The starting design is a nanobody that lies against a helical surface of a phasin family protein from Actinomycetes.

Target sequence: MADAKTTAQNVTADLEATAGRIRELNEKLITAAKQNGNVSLDVYEKTLTDMLSFSQQAADSTQNEVISAITKAHSDYITSITKVFTGAARDALK

Starting nanobody: EVQLVESGGGLVQPGGSLRLSCVGSGRFAFHYPVGWYRQAPGQEPEFLARITLLGNADYADSVKGRFTISRDLAKSTVYLQMDYLKPEDTAVYYCNAYRSFSGEEAWGQGTQVTVSS

Residues are numbered sequentially along each chain, not by an antibody scheme. The nanobody's CDR1 rests on the target's K46, and CDR3 covers the target's V39, D42, V43 and K46. CDR2 reaches from target D42 and E45 across to T82, K83, R90 and K94. All structures and outcomes here come from computer prediction, with nothing measured in an assay.

What happens on changing F to W at position 101, a CDR3 residue lying against the target's V43 and K46? The nanobody is predicted to bind more tightly, and this becomes the best design so far. The larger ring also reaches target D42, so it probably covers the helix more fully. Hydrogen bonds appear elsewhere, from the nanobody's H31 to target D50 and from the CDR2 backbone to target E45.

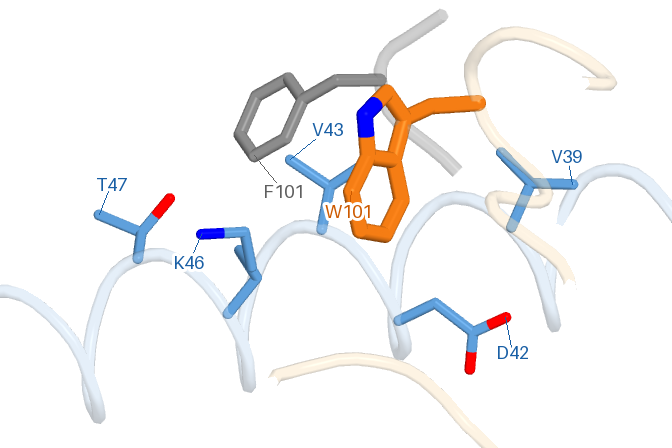
F to W at position 101 near target D42, V43 and K46, with the old side chain gray, the new one orange and target residues blue. In every panel, a dashed line is a polar contact in that particular model; the text follows the consensus of the predictions, so the two can differ.

What about G to F at position 55, where glycine only grazes the target's K83? Predicted binding is much weaker, and the mutation is dropped. The ring settles against K83, but the nanobody's N56 stops packing there and other contacts shift. Bulk here may push CDR2 out of place.

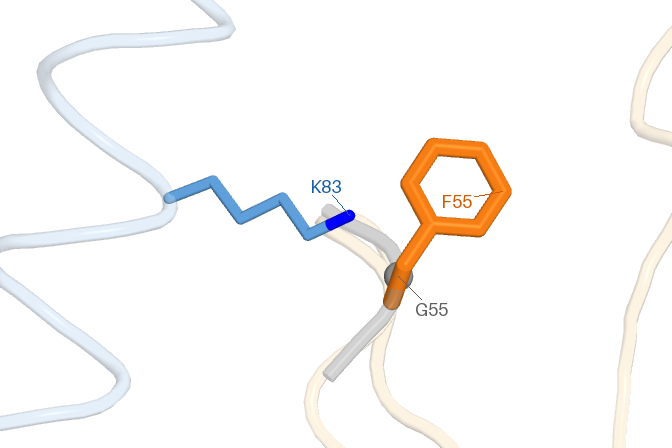
G to F at position 55, beside target K83.

How does the design respond to L to F at position 54, N to H at position 56 and D to T at position 58? L54 contacts the target's E45, T82 and K83, N56 hydrogen-bonds to the K83 backbone, and D58 forms a salt bridge with target K94. This variant is predicted to bind far more weakly and is discarded. It has no reliable modelled position on the target, so the cause cannot be traced.

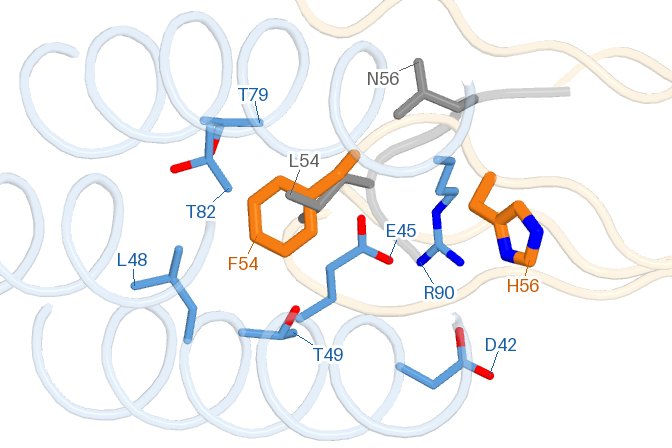
L to F at position 54 and N to H at position 56, with target E45, T49, T82 and R90.

What does S to R at position 100 do, given that the serine hydrogen-bonds to the target's D42? The prediction is weaker binding, so serine stays. Arginine forms a salt bridge with D42 and touches target N38 and V39, but it also approaches target R90. Repulsion between the positive charges may outweigh the gain.

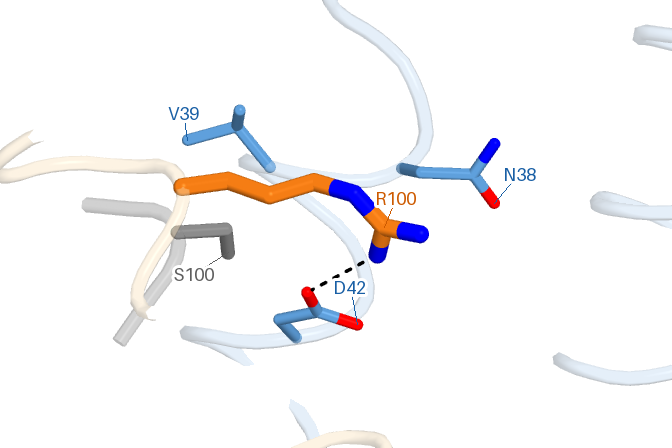
S to R at position 100, facing target N38, V39 and D42.

What comes of H to D at position 31 with W to Y at position 101? H31 touches the target's K46 and T49 and hydrogen-bonds to D50, while W101 covers target D42, V43 and K46. The pair is predicted to bind more tightly and is carried forward. Tyrosine keeps the same partners, and D31 makes a salt bridge with K46, though it sits near the like-charged D50. That bridge may help, but the trial does not separate the mutations.

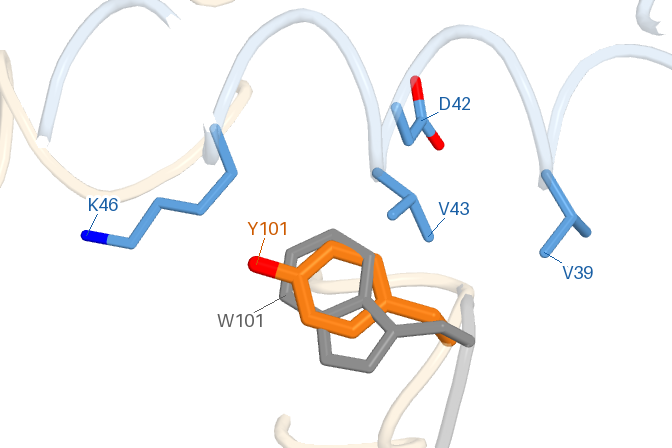
W to Y at position 101, over target V39, D42, V43 and K46.

And T to Y at position 52, which leans on the target's R90? Tighter binding is predicted, making this the best design so far. The partner is still R90. An aromatic ring plausibly offers arginine's flat, charged end a broader surface than threonine can.

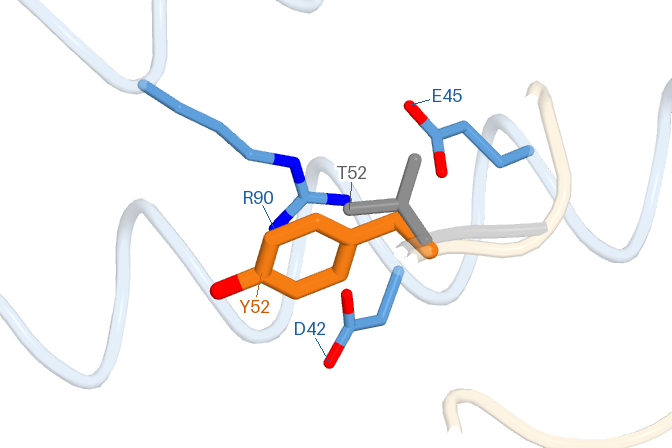
T to Y at position 52, near target D42, E45 and R90.

What follows from L to G at position 53, where leucine rests on the target's E45 and K46? The variant is predicted to bind more weakly, and leucine is retained. Glycine makes a backbone hydrogen bond to E45, which apparently cannot replace side-chain packing.

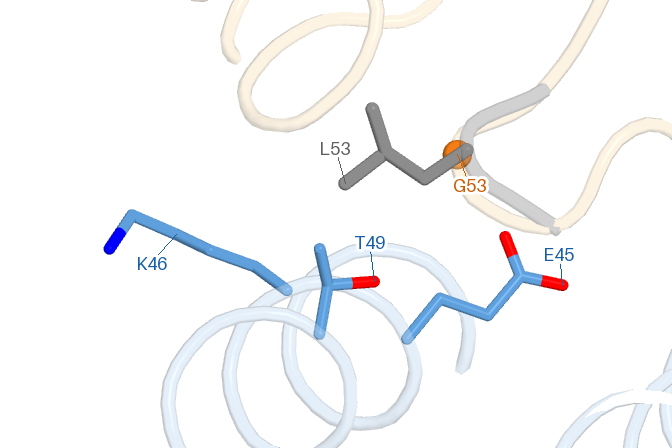
L to G at position 53, beside target E45, K46 and T49.

How does G to A at position 55 fare, at that glancing contact with the target's K83? Predicted binding is about the same, and glycine stays. Alanine also just brushes K83, suggesting room for a methyl group but little to gain from it.

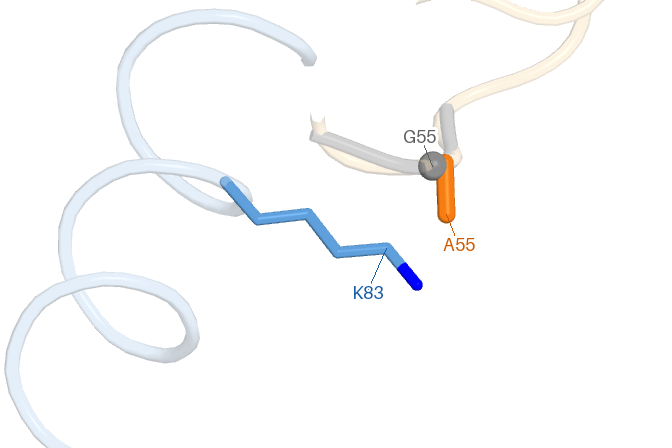
G to A at position 55, next to target K83.

What if Y to S at position 52 accompanies L to Y at position 54? Y52 lies on the target's R90, and L54 nestles among target E45, L48, T82 and K83. The variant is expected to bind much more weakly and is set aside. S52 hydrogen-bonds to E45, and Y54 to target T49, but the ring on R90 is gone and the nanobody's N56 no longer packs against K83. Lost cover or crowding could be responsible.

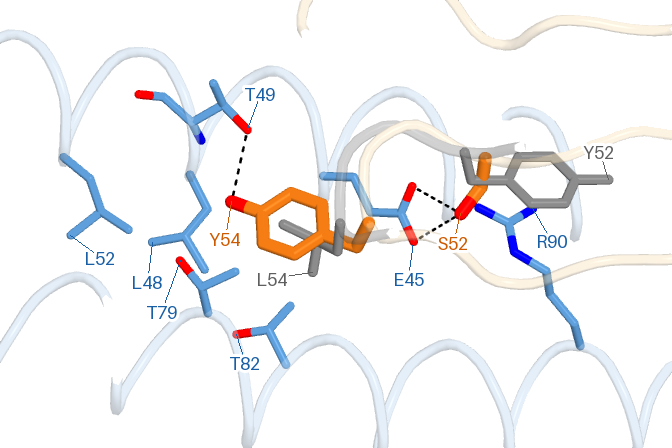
Y to S at position 52 and L to Y at position 54, with target E45, T49, T82 and R90.

What is the effect of N to T at position 56 with Y to M at position 101? N56 packs against the target's K83 and hydrogen-bonds to its backbone and to target T86, while Y101 covers target D42, V43 and K46. Much weaker binding is predicted, so neither is kept. T56 holds only the backbone bond, and M101 misses D42. Either loss may matter.

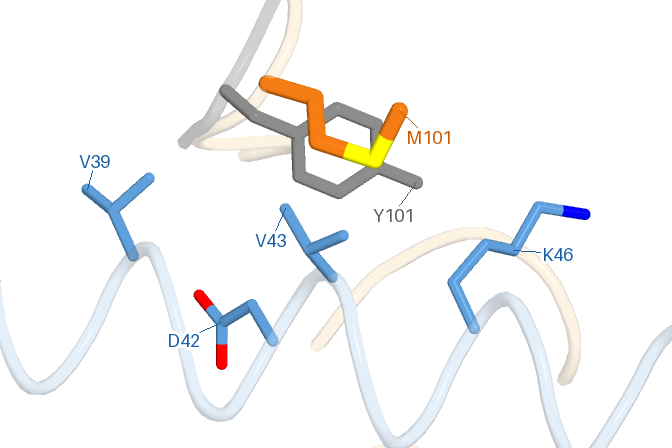
Y to M at position 101, against target V39, D42, V43 and K46.

How about N to L at position 56, S to L at position 100 and Y to F at position 101? N56 bonds to the target's K83 and T86, S100 bonds to target D42, and Y101 lies across target D42, V43 and K46. The combination is predicted to bind far more weakly and is abandoned. No trustworthy arrangement emerges, so the loss of hydrogen-bonding side chains is only a possible explanation.

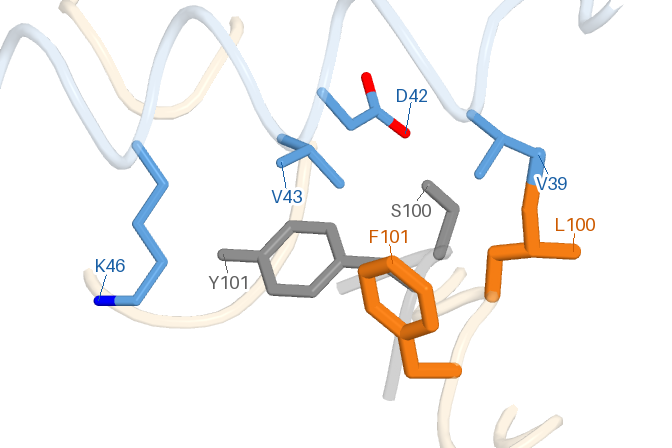
S to L at position 100 and Y to F at position 101, near target D42, V43 and K46.

What results from R to K at position 27, D to L at position 31 and Y to K at position 52? R27 hydrogen-bonds to the target's S53, D31 pairs with target K46, and Y52 rests on target R90. Binding is predicted to be much weaker, leaving the best design so far unchanged. The placement is uncertain, though losing the salt bridge and putting lysine near R90 could both hurt.

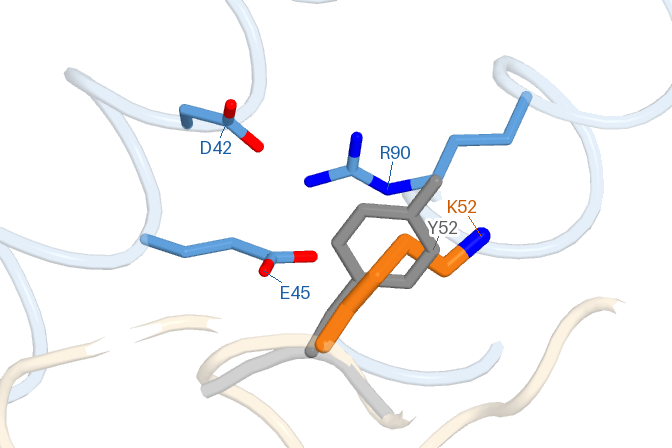
Y to K at position 52, laid onto the earlier design's pose near target D42, E45 and R90.

What about L to V at position 53, L to F at position 54 and N to E at position 56? L53 touches the target's E45 and K46, L54 sits among target E45, L48, T82 and K83, and N56 bonds to target K83 and T86. This set is predicted to bind much more weakly and goes no further. V53 loses K46, while F54 spreads onto target T49 and T79. E56 bridges to target R90 but gives up the K83 bond and nears the negative E45, costs that may exceed the gains.

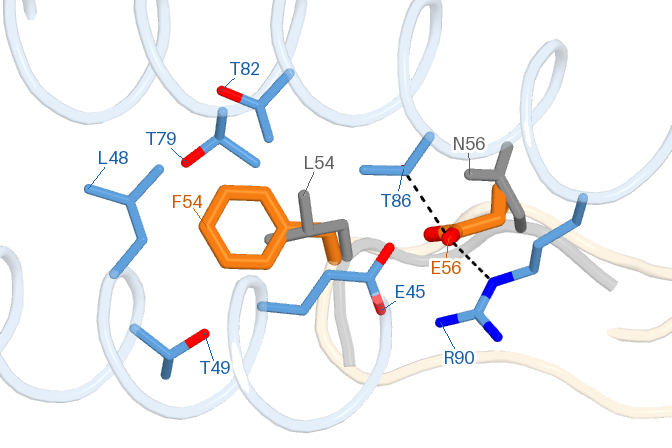
L to F at position 54 and N to E at position 56, among target E45, T82, T86 and R90.

What does D to G at position 58 do, where aspartate pairs with the target's K94 and sits near its D91? The predicted binding hardly changes, and aspartate remains. Glycine makes no lasting contact, so the attraction and repulsion it removes may have roughly cancelled.

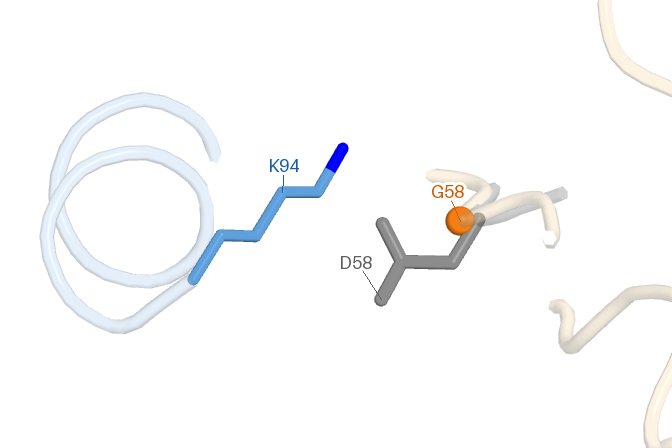
D to G at position 58, near target K94.

How do D to F at position 31 and Y to T at position 52 fare, replacing the partners of the target's K46 and R90? The prediction is far weaker binding, and both are dropped. The complex cannot be modelled with confidence. Threonine undoes the predicted gain from tyrosine, but the share owed to F31 is unknown.

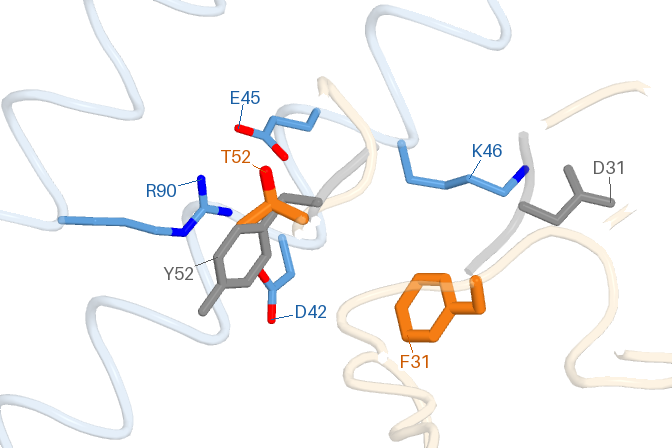
D to F at position 31 and Y to T at position 52, with target D42, E45, K46 and R90.

What happens with L to I at position 54, A to T at position 57 and Y to W at position 101? L54 contacts the target's E45, L48, T82 and K83, A57 has no consistent partner, and Y101 covers target D42, V43 and K46. Together they are predicted to bind more tightly, giving a new best design so far. I54 trades L48 for target T79 and makes a backbone hydrogen bond to E45. W101 keeps the same partners, and T57 stays clear of the target. Better packing is plausible, though no single mutation can be credited.

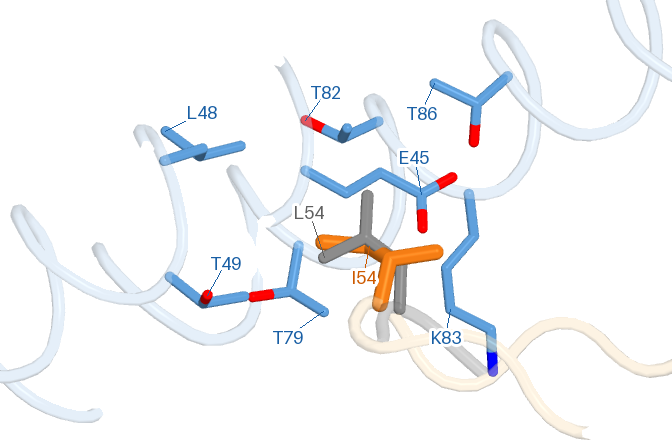
L to I at position 54, among target E45, L48, T79, T82 and K83.

What comes of I to V at position 54, N to L at position 56 and D to F at position 58? I54 contacts the target's E45, T79, T82 and K83, N56 bonds to target K83 and T86, and D58 pairs with target K94. The variant is predicted to bind far more weakly and is not adopted. Its position on the target is too uncertain for contacts to explain why.

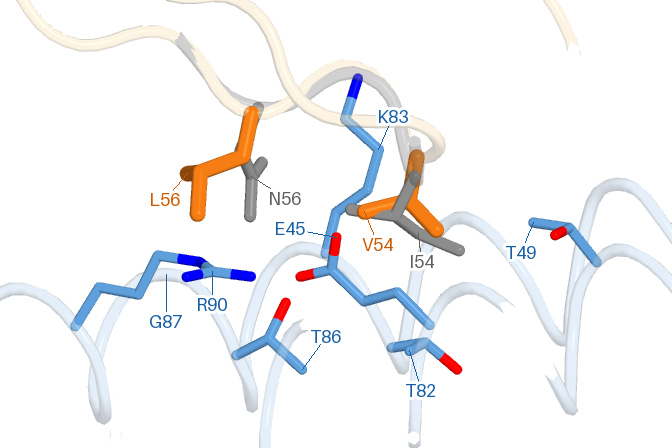
I to V at position 54 and N to L at position 56, laid onto the earlier design's pose near target E45, T82, K83 and T86.

And Y to H at position 52 with G to S at position 55, which respectively rest on the target's R90 and skim its K83? Weaker binding is predicted, so neither is carried forward. Both keep those partners, but the nanobody's I54 loses its backbone bond to target E45. A smaller ring or a slight loop shift may be the reason.

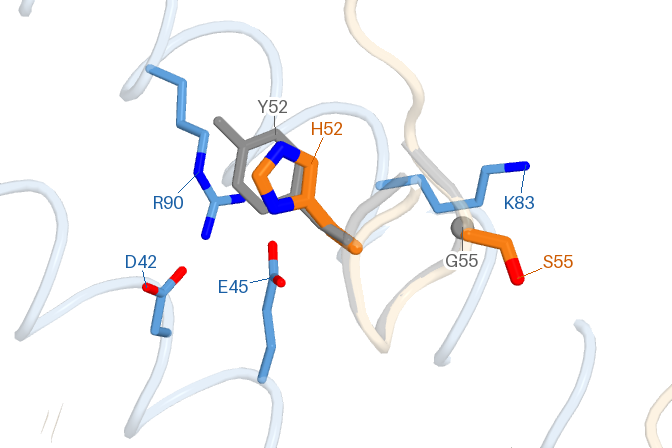
Y to H at position 52 and G to S at position 55, near target E45, K83 and R90.

Which design is best overall? It carries D31, Y52, I54, T57 and W101, has a confidently modelled interface, and is predicted to bind much more tightly than the start.

Final nanobody: EVQLVESGGGLVQPGGSLRLSCVGSGRFAFDYPVGWYRQAPGQEPEFLARIYLIGNTDYADSVKGRFTISRDLAKSTVYLQMDYLKPEDTAVYYCNAYRSWSGEEAWGQGTQVTVSS

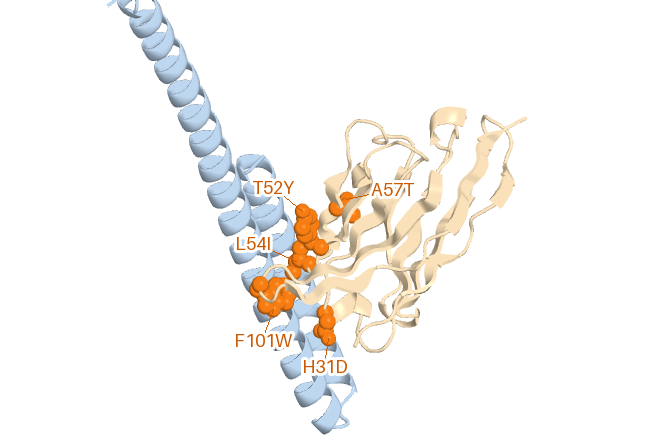
The final complex, with the target pale blue, the nanobody pale orange and side chains that differ from the start as orange spheres.

So what does this target want from a binder? The predictions favor large aromatic side chains at two nanobody positions: W101 over the target's D42, V43 and K46, and Y52 against its R90. Between them, they favor aliphatic packing, with L53 on target K46 and I54 among target E45, T79, T82 and K83. Small polar residues complete the interface, with S100 bonding to target D42, N56 to target K83 and T86, and D31 pairing with target K46. Support for I54, N56 and D31 comes only from combined mutations, and the salt bridge from D58 appears dispensable.

The predictions argue against bulk at position 55, glycine at 53 and arginine at 100. Every variant with an aromatic residue at 54 or a replacement for N56 is also predicted to bind much more weakly, although each carried other mutations. On this surface of closely mixed charges, a new salt bridge needs checking for like charges nearby.